Side-chain swaps in a nanobody against the toxin RelE

The target is the addiction module toxin RelE from Coriobacteriaceae: MHRYEILATRRFEDDLDTALSWRLREVGRSSAARLYSTYLSKLDTLETFPLLGGRVEGSEYRCTAIGGYIAVYSVDEAARVVTLMRLFHMSADWRARLLADEIEDRPN

The starting nanobody, numbered sequentially along the chain: QVQLVESGGGMVQPGGSLRLSCAASGFTLESYRMSWVRRAPGKGPEWVSVIFRDGGTTSYADSVEGRFTISRDNAKNTLYLQMNSLKPEDTALYYCARMVEITEDLYRFYWGQGTQVTVSS

Here is the predicted structure of the unmutated complex.
Amino acid sequence: MHRYEILATRRFEDDLDTALSWRLREVGRSSAARLYSTYLSKLDTLETFPLLGGRVEGSEYRCTAIGGYIAVYSVDEAARVVTLMRLFHMSADWRARLLADEIEDRPN
Amino acid sequence: QVQLVESGGGMVQPGGSLRLSCAASGFTLESYRMSWVRRAPGKGPEWVSVIFRDGGTTSYADSVEGRFTISRDNAKNTLYLQMNSLKPEDTALYYCARMVEITEDLYRFYWGQGTQVTVSS
Repeated sequence: MHRYEILATRRFEDDLDTALSWRLREVGRSSAARLYSTYLSKLDTLETFPLLGGRVEGSEYRCTAIGGYIAVYSVDEAARVVTLMRLFHMSADWRARLLADEIEDRPN
Repeated sequence: QVQLVESGGGMVQPGGSLRLSCAASGFTLESYRMSWVRRAPGKGPEWVSVIFRDGGTTSYADSVEGRFTISRDNAKNTLYLQMNSLKPEDTALYYCARMVEITEDLYRFYWGQGTQVTVSS
């Protein structure tokens, strides 16, 4: 049984570092600990069930919750790779921010 | 290349202590967020502790807070987990871990081989 490999972009790593650092400074250790533990558990789940997350309308990305955040990821089924792209706070207008980035990254 | 080798596991009775070590080579520990993760039989991964690059920012899962202490020795390039007041529910395979860069913009999680901790009467 081949599991998917999980990769992350630099931008995802920066998003995660920002979220964890904010939780440590502004909320507390247990808040940061839960987010990190949920993140690790989600990686294990995505290795087996990469299509678990719902599709993001207007894109080929998928999304899934990690605590109070939304992780946006892509799936390459042929290569059997999941790539974590972004981590947004759930209260942000993240769909608009994600789709704006897509438009700017795809010159016509 | 990046290597992480865990050691110090073993069998102890409840209330006992163990100190786990993670010898790192191929990189400087203090340049990265490092973590301890455990996997109990039949369960998914459970985060235990993290130490941030500054060495002073650490976090613990609620289940181990007050009993476990993460630390590192930069001169020996070694990460530690001091485990006190061990309980049967701490029985697991323990790993140290970090994200590693595989290309200019892509990263993956890298684990050592793990060291077994068994807490039983």

All structures here are computed, and each change in binding is a prediction model's judgment of the interface, not a measurement.

The first candidate makes Y107M and R108F in the binder's CDR3 and is predicted to bind far worse than the start. Binder Tyr107 pairs its backbone with target Ala8, hydrogen bonds to target Arg10 and lies against Arg10 and Glu13, while binder Arg108 only grazes the target. The variant cannot be placed reliably, so the cause is unclear.

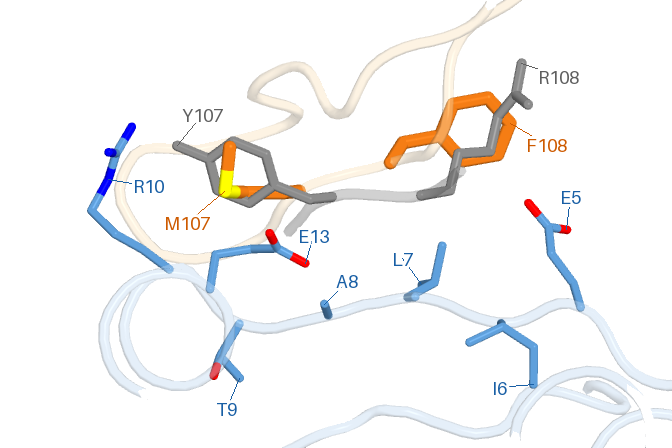
Y107M and R108F near target Leu7, Ala8, Arg10 and Glu13, with old side chains in gray, new ones in orange and target residues in blue. In every panel, a dashed line is a polar contact in that particular model; the discussion ignores those that don't recur across predictions.

With F52Y and T57S in CDR2, the nanobody is predicted to bind worse. Tyr52 covers target Leu20 and Leu24 just as Phe52 does, but Ser57 hardly reaches Leu24, where Thr57 rests. Losing threonine's methyl group may loosen the fit on this nonpolar patch.

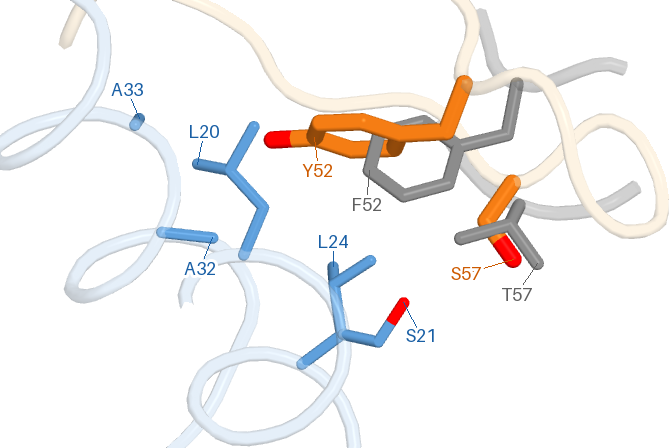
F52Y and T57S beside target Leu20, Leu24 and Ala32.

Pairing F52Y with R108H also gives worse predicted binding. This time Tyr52 keeps target Leu24 and loses Leu20. His108 settles on target Leu7, and binder Phe109 gains a backbone hydrogen bond to target Ile6, apparently without making up the difference.

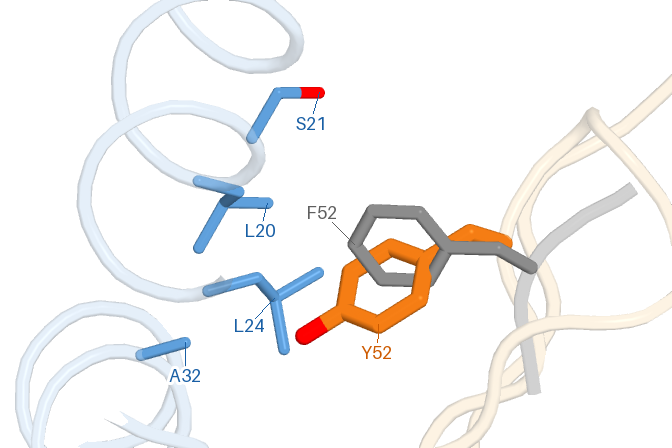
F52Y with target Leu20, Ser21, Leu24 and Ala32.

The candidate carrying T57S and R108K is predicted to bind worse. Lys108 gains contact with target Leu7 and a salt bridge to Glu5, but Ser57 again slips from target Leu24. Binder Arg39 also comes close to target Arg3, a possible source of repulsion.

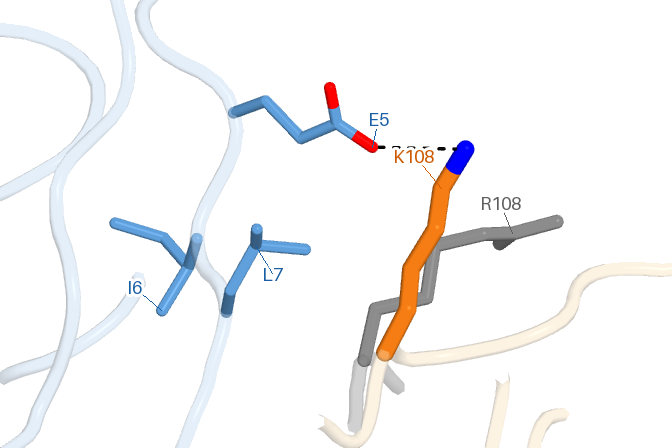
R108K next to target Glu5, Ile6 and Leu7.

T57F with R108K is predicted to bind far worse. The swaps replace the threonine on target Leu24 and the arginine near target Glu5, but there is no dependable structure to show what the new side chains do.

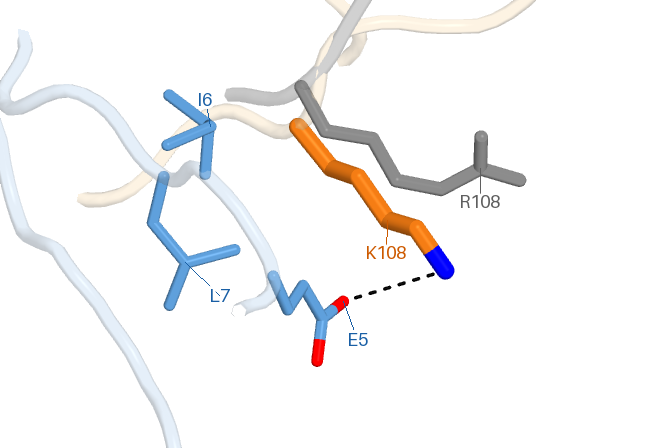
R108K and the target's Glu5, Ile6 and Leu7.

Next come F52D and, in CDR3, E101Y, and predicted binding is much worse. The complex is too uncertain to read. Plausibly, aspartate is a poor substitute for a ring against target Leu20 and Leu24, and tyrosine cannot reproduce the salt bridge from binder Glu101 to target Arg10.

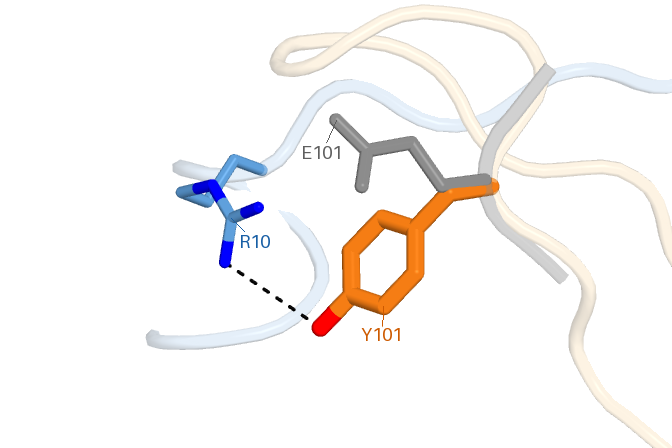
E101Y beside target Arg10.

Combining F52I with the CDR3 swap L106F is likewise predicted to bind far worse. Both sites stay hydrophobic, so shape may matter where binder Phe52 meets target Leu20 and Leu24, or where binder Leu106 meets target Leu7 and Thr9. No reliable pose is available to check this.

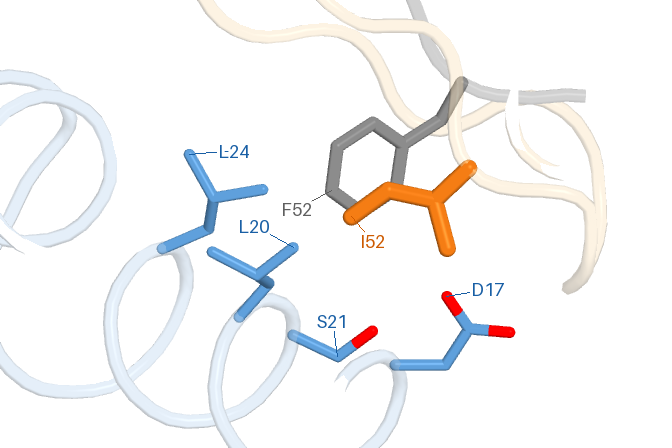
F52I among target Asp17, Leu20, Ser21 and Leu24.

Y32R, alone in CDR1, is predicted to bind better. Tyr32 has no lasting contact with the target, whereas Arg32 lies along target Glu13 and forms salt bridges with Asp14 and Asp17. A long, positive side chain seems well matched to this acidic face of the helix. This candidate replaces the start as the working design.

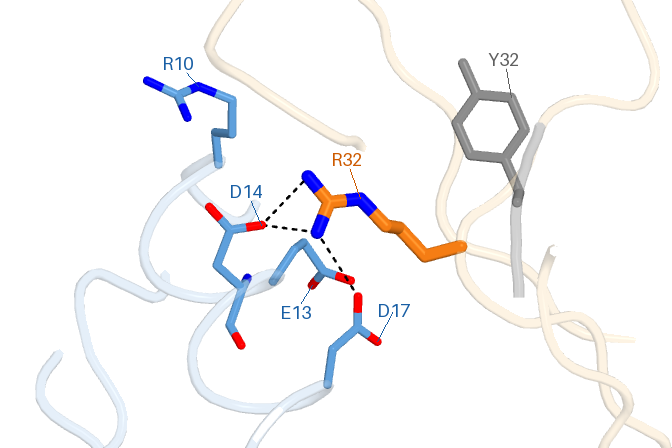
Y32R near target Glu13, Asp14 and Asp17, with the old binder laid onto the new pose.

Against that design, R32S with L106I is predicted to bind far worse. Ile106 touches target Leu7 as the leucine does, but Ser32 loses hold of the acidic patch. That loss is the more visible suspect, although binder Arg53 picks up a salt bridge to target Asp17.

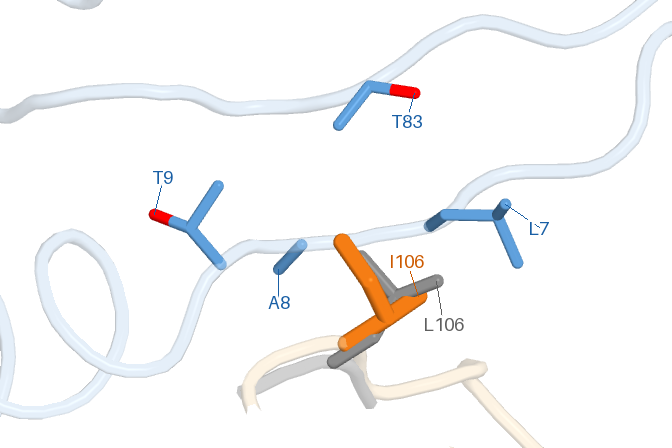
L106I with target Leu7, Ala8, Thr9 and Thr83.

R32Y and D105N together make predicted binding worse. Restoring tyrosine removes the salt bridges to target Asp14 and Asp17. In CDR3, Asn105 keeps the backbone hydrogen bond to target Arg10 but lacks the charge for aspartate's salt bridge. Either loss could contribute.

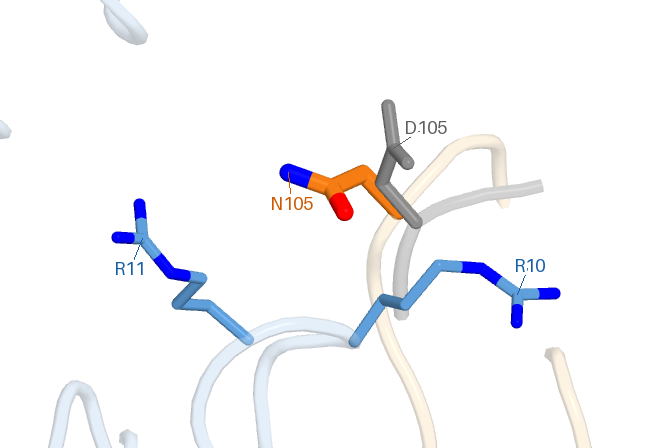
D105N near target Arg10 and Arg11.

A candidate with R33Y in CDR1 and R108K is predicted to bind better. Binder Arg33 touches target Leu16 and forms salt bridges with Glu13 and Asp17. Tyr33 instead fits against target Leu16, Leu20 and Tyr36 and hydrogen bonds to Asp17, so a ring with a polar tip may suit this border between nonpolar and acidic surface. Lys108 keeps the Glu5 salt bridge and Leu7 contact that Arg108 by now makes with the target. The swaps are not tested separately, and both enter the working design.

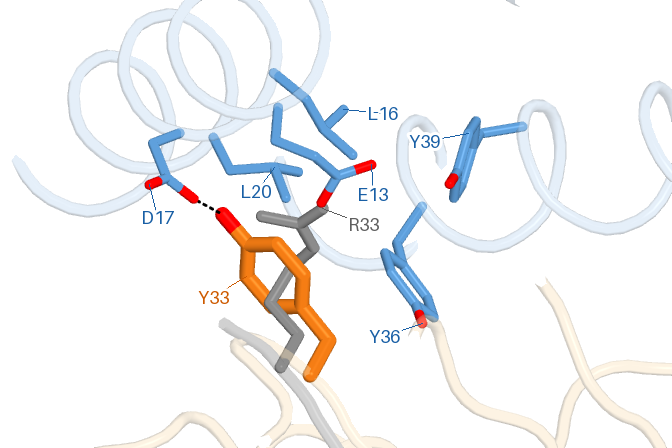
R33Y among target Leu16, Asp17, Leu20 and Tyr36.

S35M in CDR1 plus F109M in CDR3 is predicted to bind worse. Phe109 nestles against target Ile6, Leu40 and Leu43 and bonds to the Ile6 backbone, while Met109 retains only Leu40. Position 35 shifts from target Tyr36 to Leu40, and binder Tyr33 lets go of target Leu16 and Asp17, suggesting that the disturbance spreads.

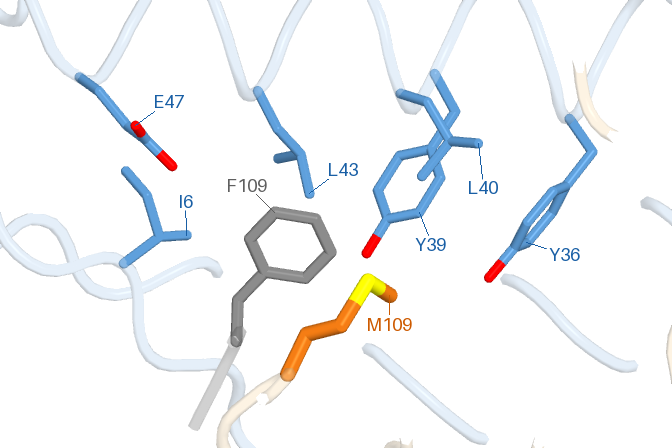
F109M with target Ile6, Leu40 and Leu43.

After D105I and Y107R, predicted binding is about the same, and the working design stands. The backbone hydrogen bonds to target Arg10 and Ala8 survive. Ile105 gives up the salt bridge to Arg10, while Arg107 lies against target Arg10 and Glu13 as the tyrosine does and adds a salt bridge to Glu13. The gain and loss may cancel.

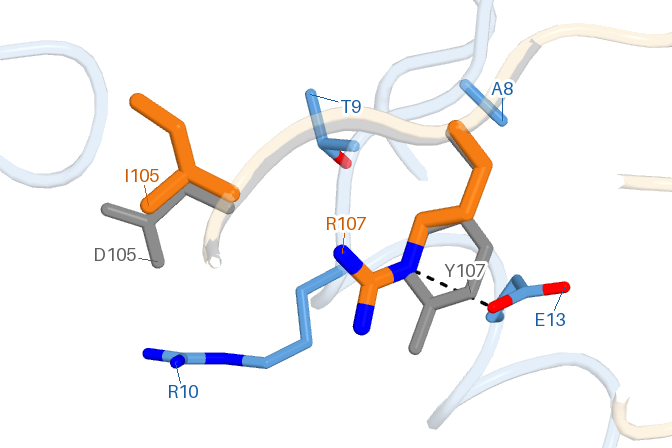
Y107R and D105I beside target Ala8, Arg10 and Glu13.

The S35L and Y107T candidate is predicted to bind far worse. Leu35 only brushes target Tyr36, which serine sits against. Thr107 hydrogen bonds to target Ala8 and Glu13 but no longer reaches Arg10, and binder Tyr33 again loses target Leu16 and Asp17. The new hydrogen bonds seem not to repay the lost packing.

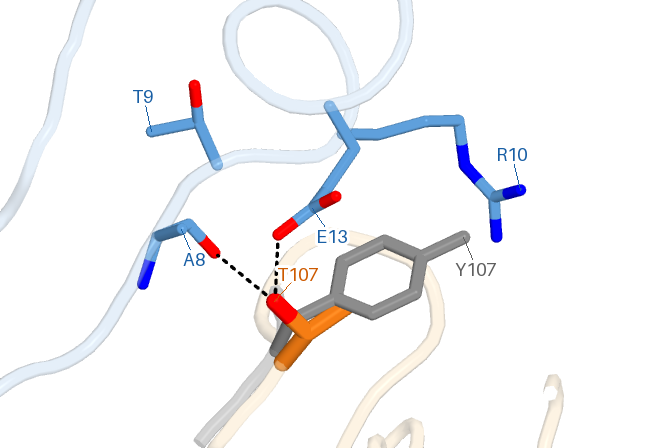
Y107T with target Ala8, Thr9, Arg10 and Glu13.

R32G with Y33D is predicted to bind about as well as the working design and is not kept. Gly32 abandons the acidic patch, and Asp33 keeps only target Tyr36 from the tyrosine's contacts. Binder Arg53 bridges to target Asp17, but it also does so in the much poorer Ser32 candidate, so the contacts do not explain this tolerance.

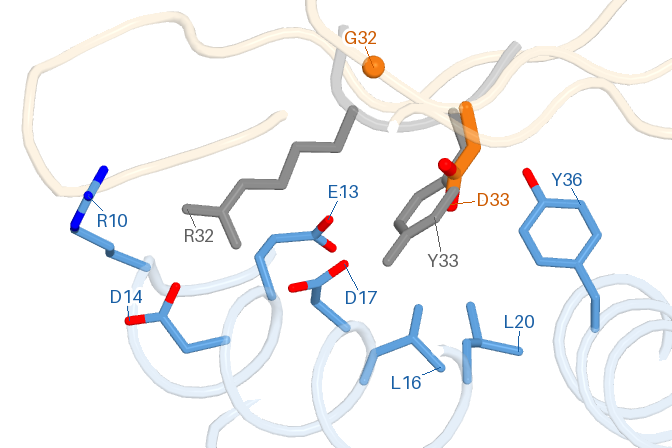
Y33D and R32G near target Glu13, Asp14, Asp17 and Tyr36.

With F52Y and T57F, the nanobody is predicted to bind better. Position 52 leaves target Leu20 and Leu24 as Tyr52 meets and hydrogen bonds to target Asp17. Phe57 covers target Leu24, which Thr57 by now only skims, and reaches Ala32. Each swap appears earlier in poorer candidates, so they may complement each other, with one ring covering the leucine that the other leaves, or they may depend on the intervening changes. Both join the working design.

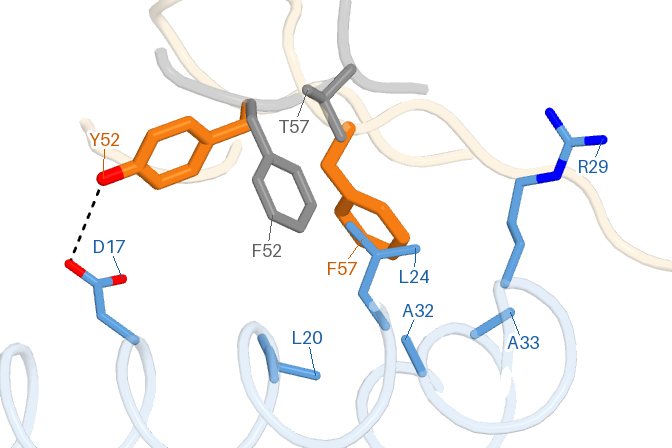
T57F and F52Y beside target Asp17, Leu20, Leu24 and Ala32.

Y107I on its own is predicted to bind far worse. Ile107 preserves the backbone bond to target Ala8 and contact with Ala8 and Glu13, but loses Arg10. Binder Ser35 also loses its hydrogen bond to target Tyr36. Like threonine, isoleucine is short and branched near the backbone, and probably cannot span the surface that tyrosine or arginine covers.

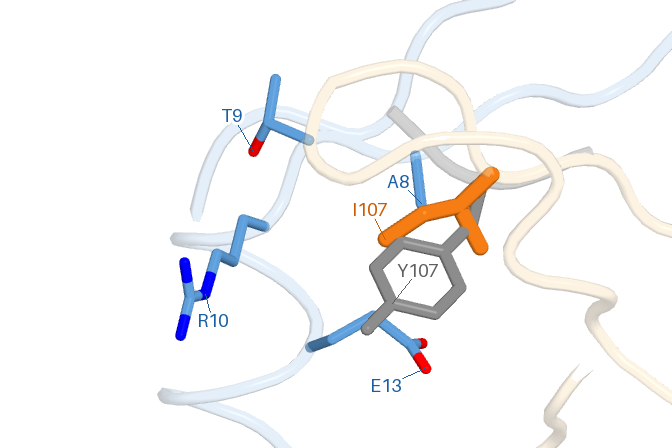
Y107I next to target Ala8, Arg10 and Glu13.

The best design overall carries Y32R, R33Y, F52Y, T57F and R108K, and is predicted to bind far better than the start, with a confidently modelled interface: QVQLVESGGGMVQPGGSLRLSCAASGFTLESRYMSWVRRAPGKGPEWVSVIYRDGGFTSYADSVEGRFTISRDNAKNTLYLQMNSLKPEDTALYYCARMVEITEDLYKFYWGQGTQVTVSS

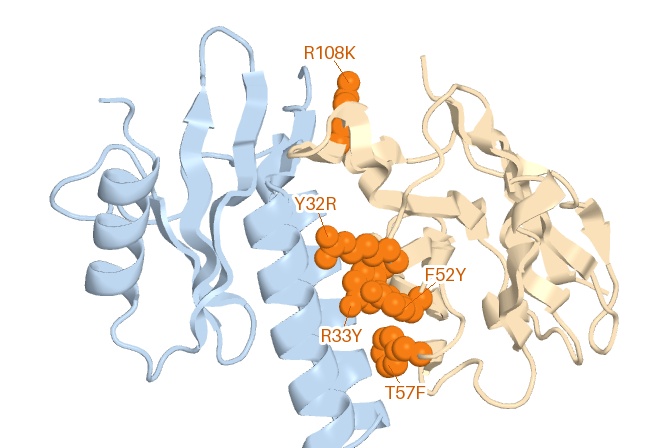
The whole final complex, with the target pale blue, the binder pale orange and the side chains that differ from the start as orange spheres.

Along the target's strand, the predictions favor a CDR3 whose backbone at 109, 107 and 105 pairs with target Ile6, Ala8 and the adjoining Arg10. Binder position 107 does best with tyrosine, or possibly arginine, reaching across target Arg10 and Glu13. The favored design also has a positive residue at 108 facing target Glu5, phenylalanine at 109 against target Ile6, Leu40 and Leu43, and its unchanged framework Trp47 on the helix around target Tyr36.

Toward the acidic helix, the predictions favor binder Arg32 for target Asp14 and Asp17, with Tyr33 spanning Asp17 and the nearby leucines, although the tolerated glycine and aspartate pair shows that these are not indispensable. In CDR2, they favor Tyr52 together with Phe57, offering a hydroxyl to target Asp17 and a ring to Leu24. The clearest thing to avoid is a short, branched residue at 107. Larger residues at 35, serine at 57, nonaromatic residues at 52 and methionine at 109 also accompany worse predicted binding, though each is tested only alongside another swap.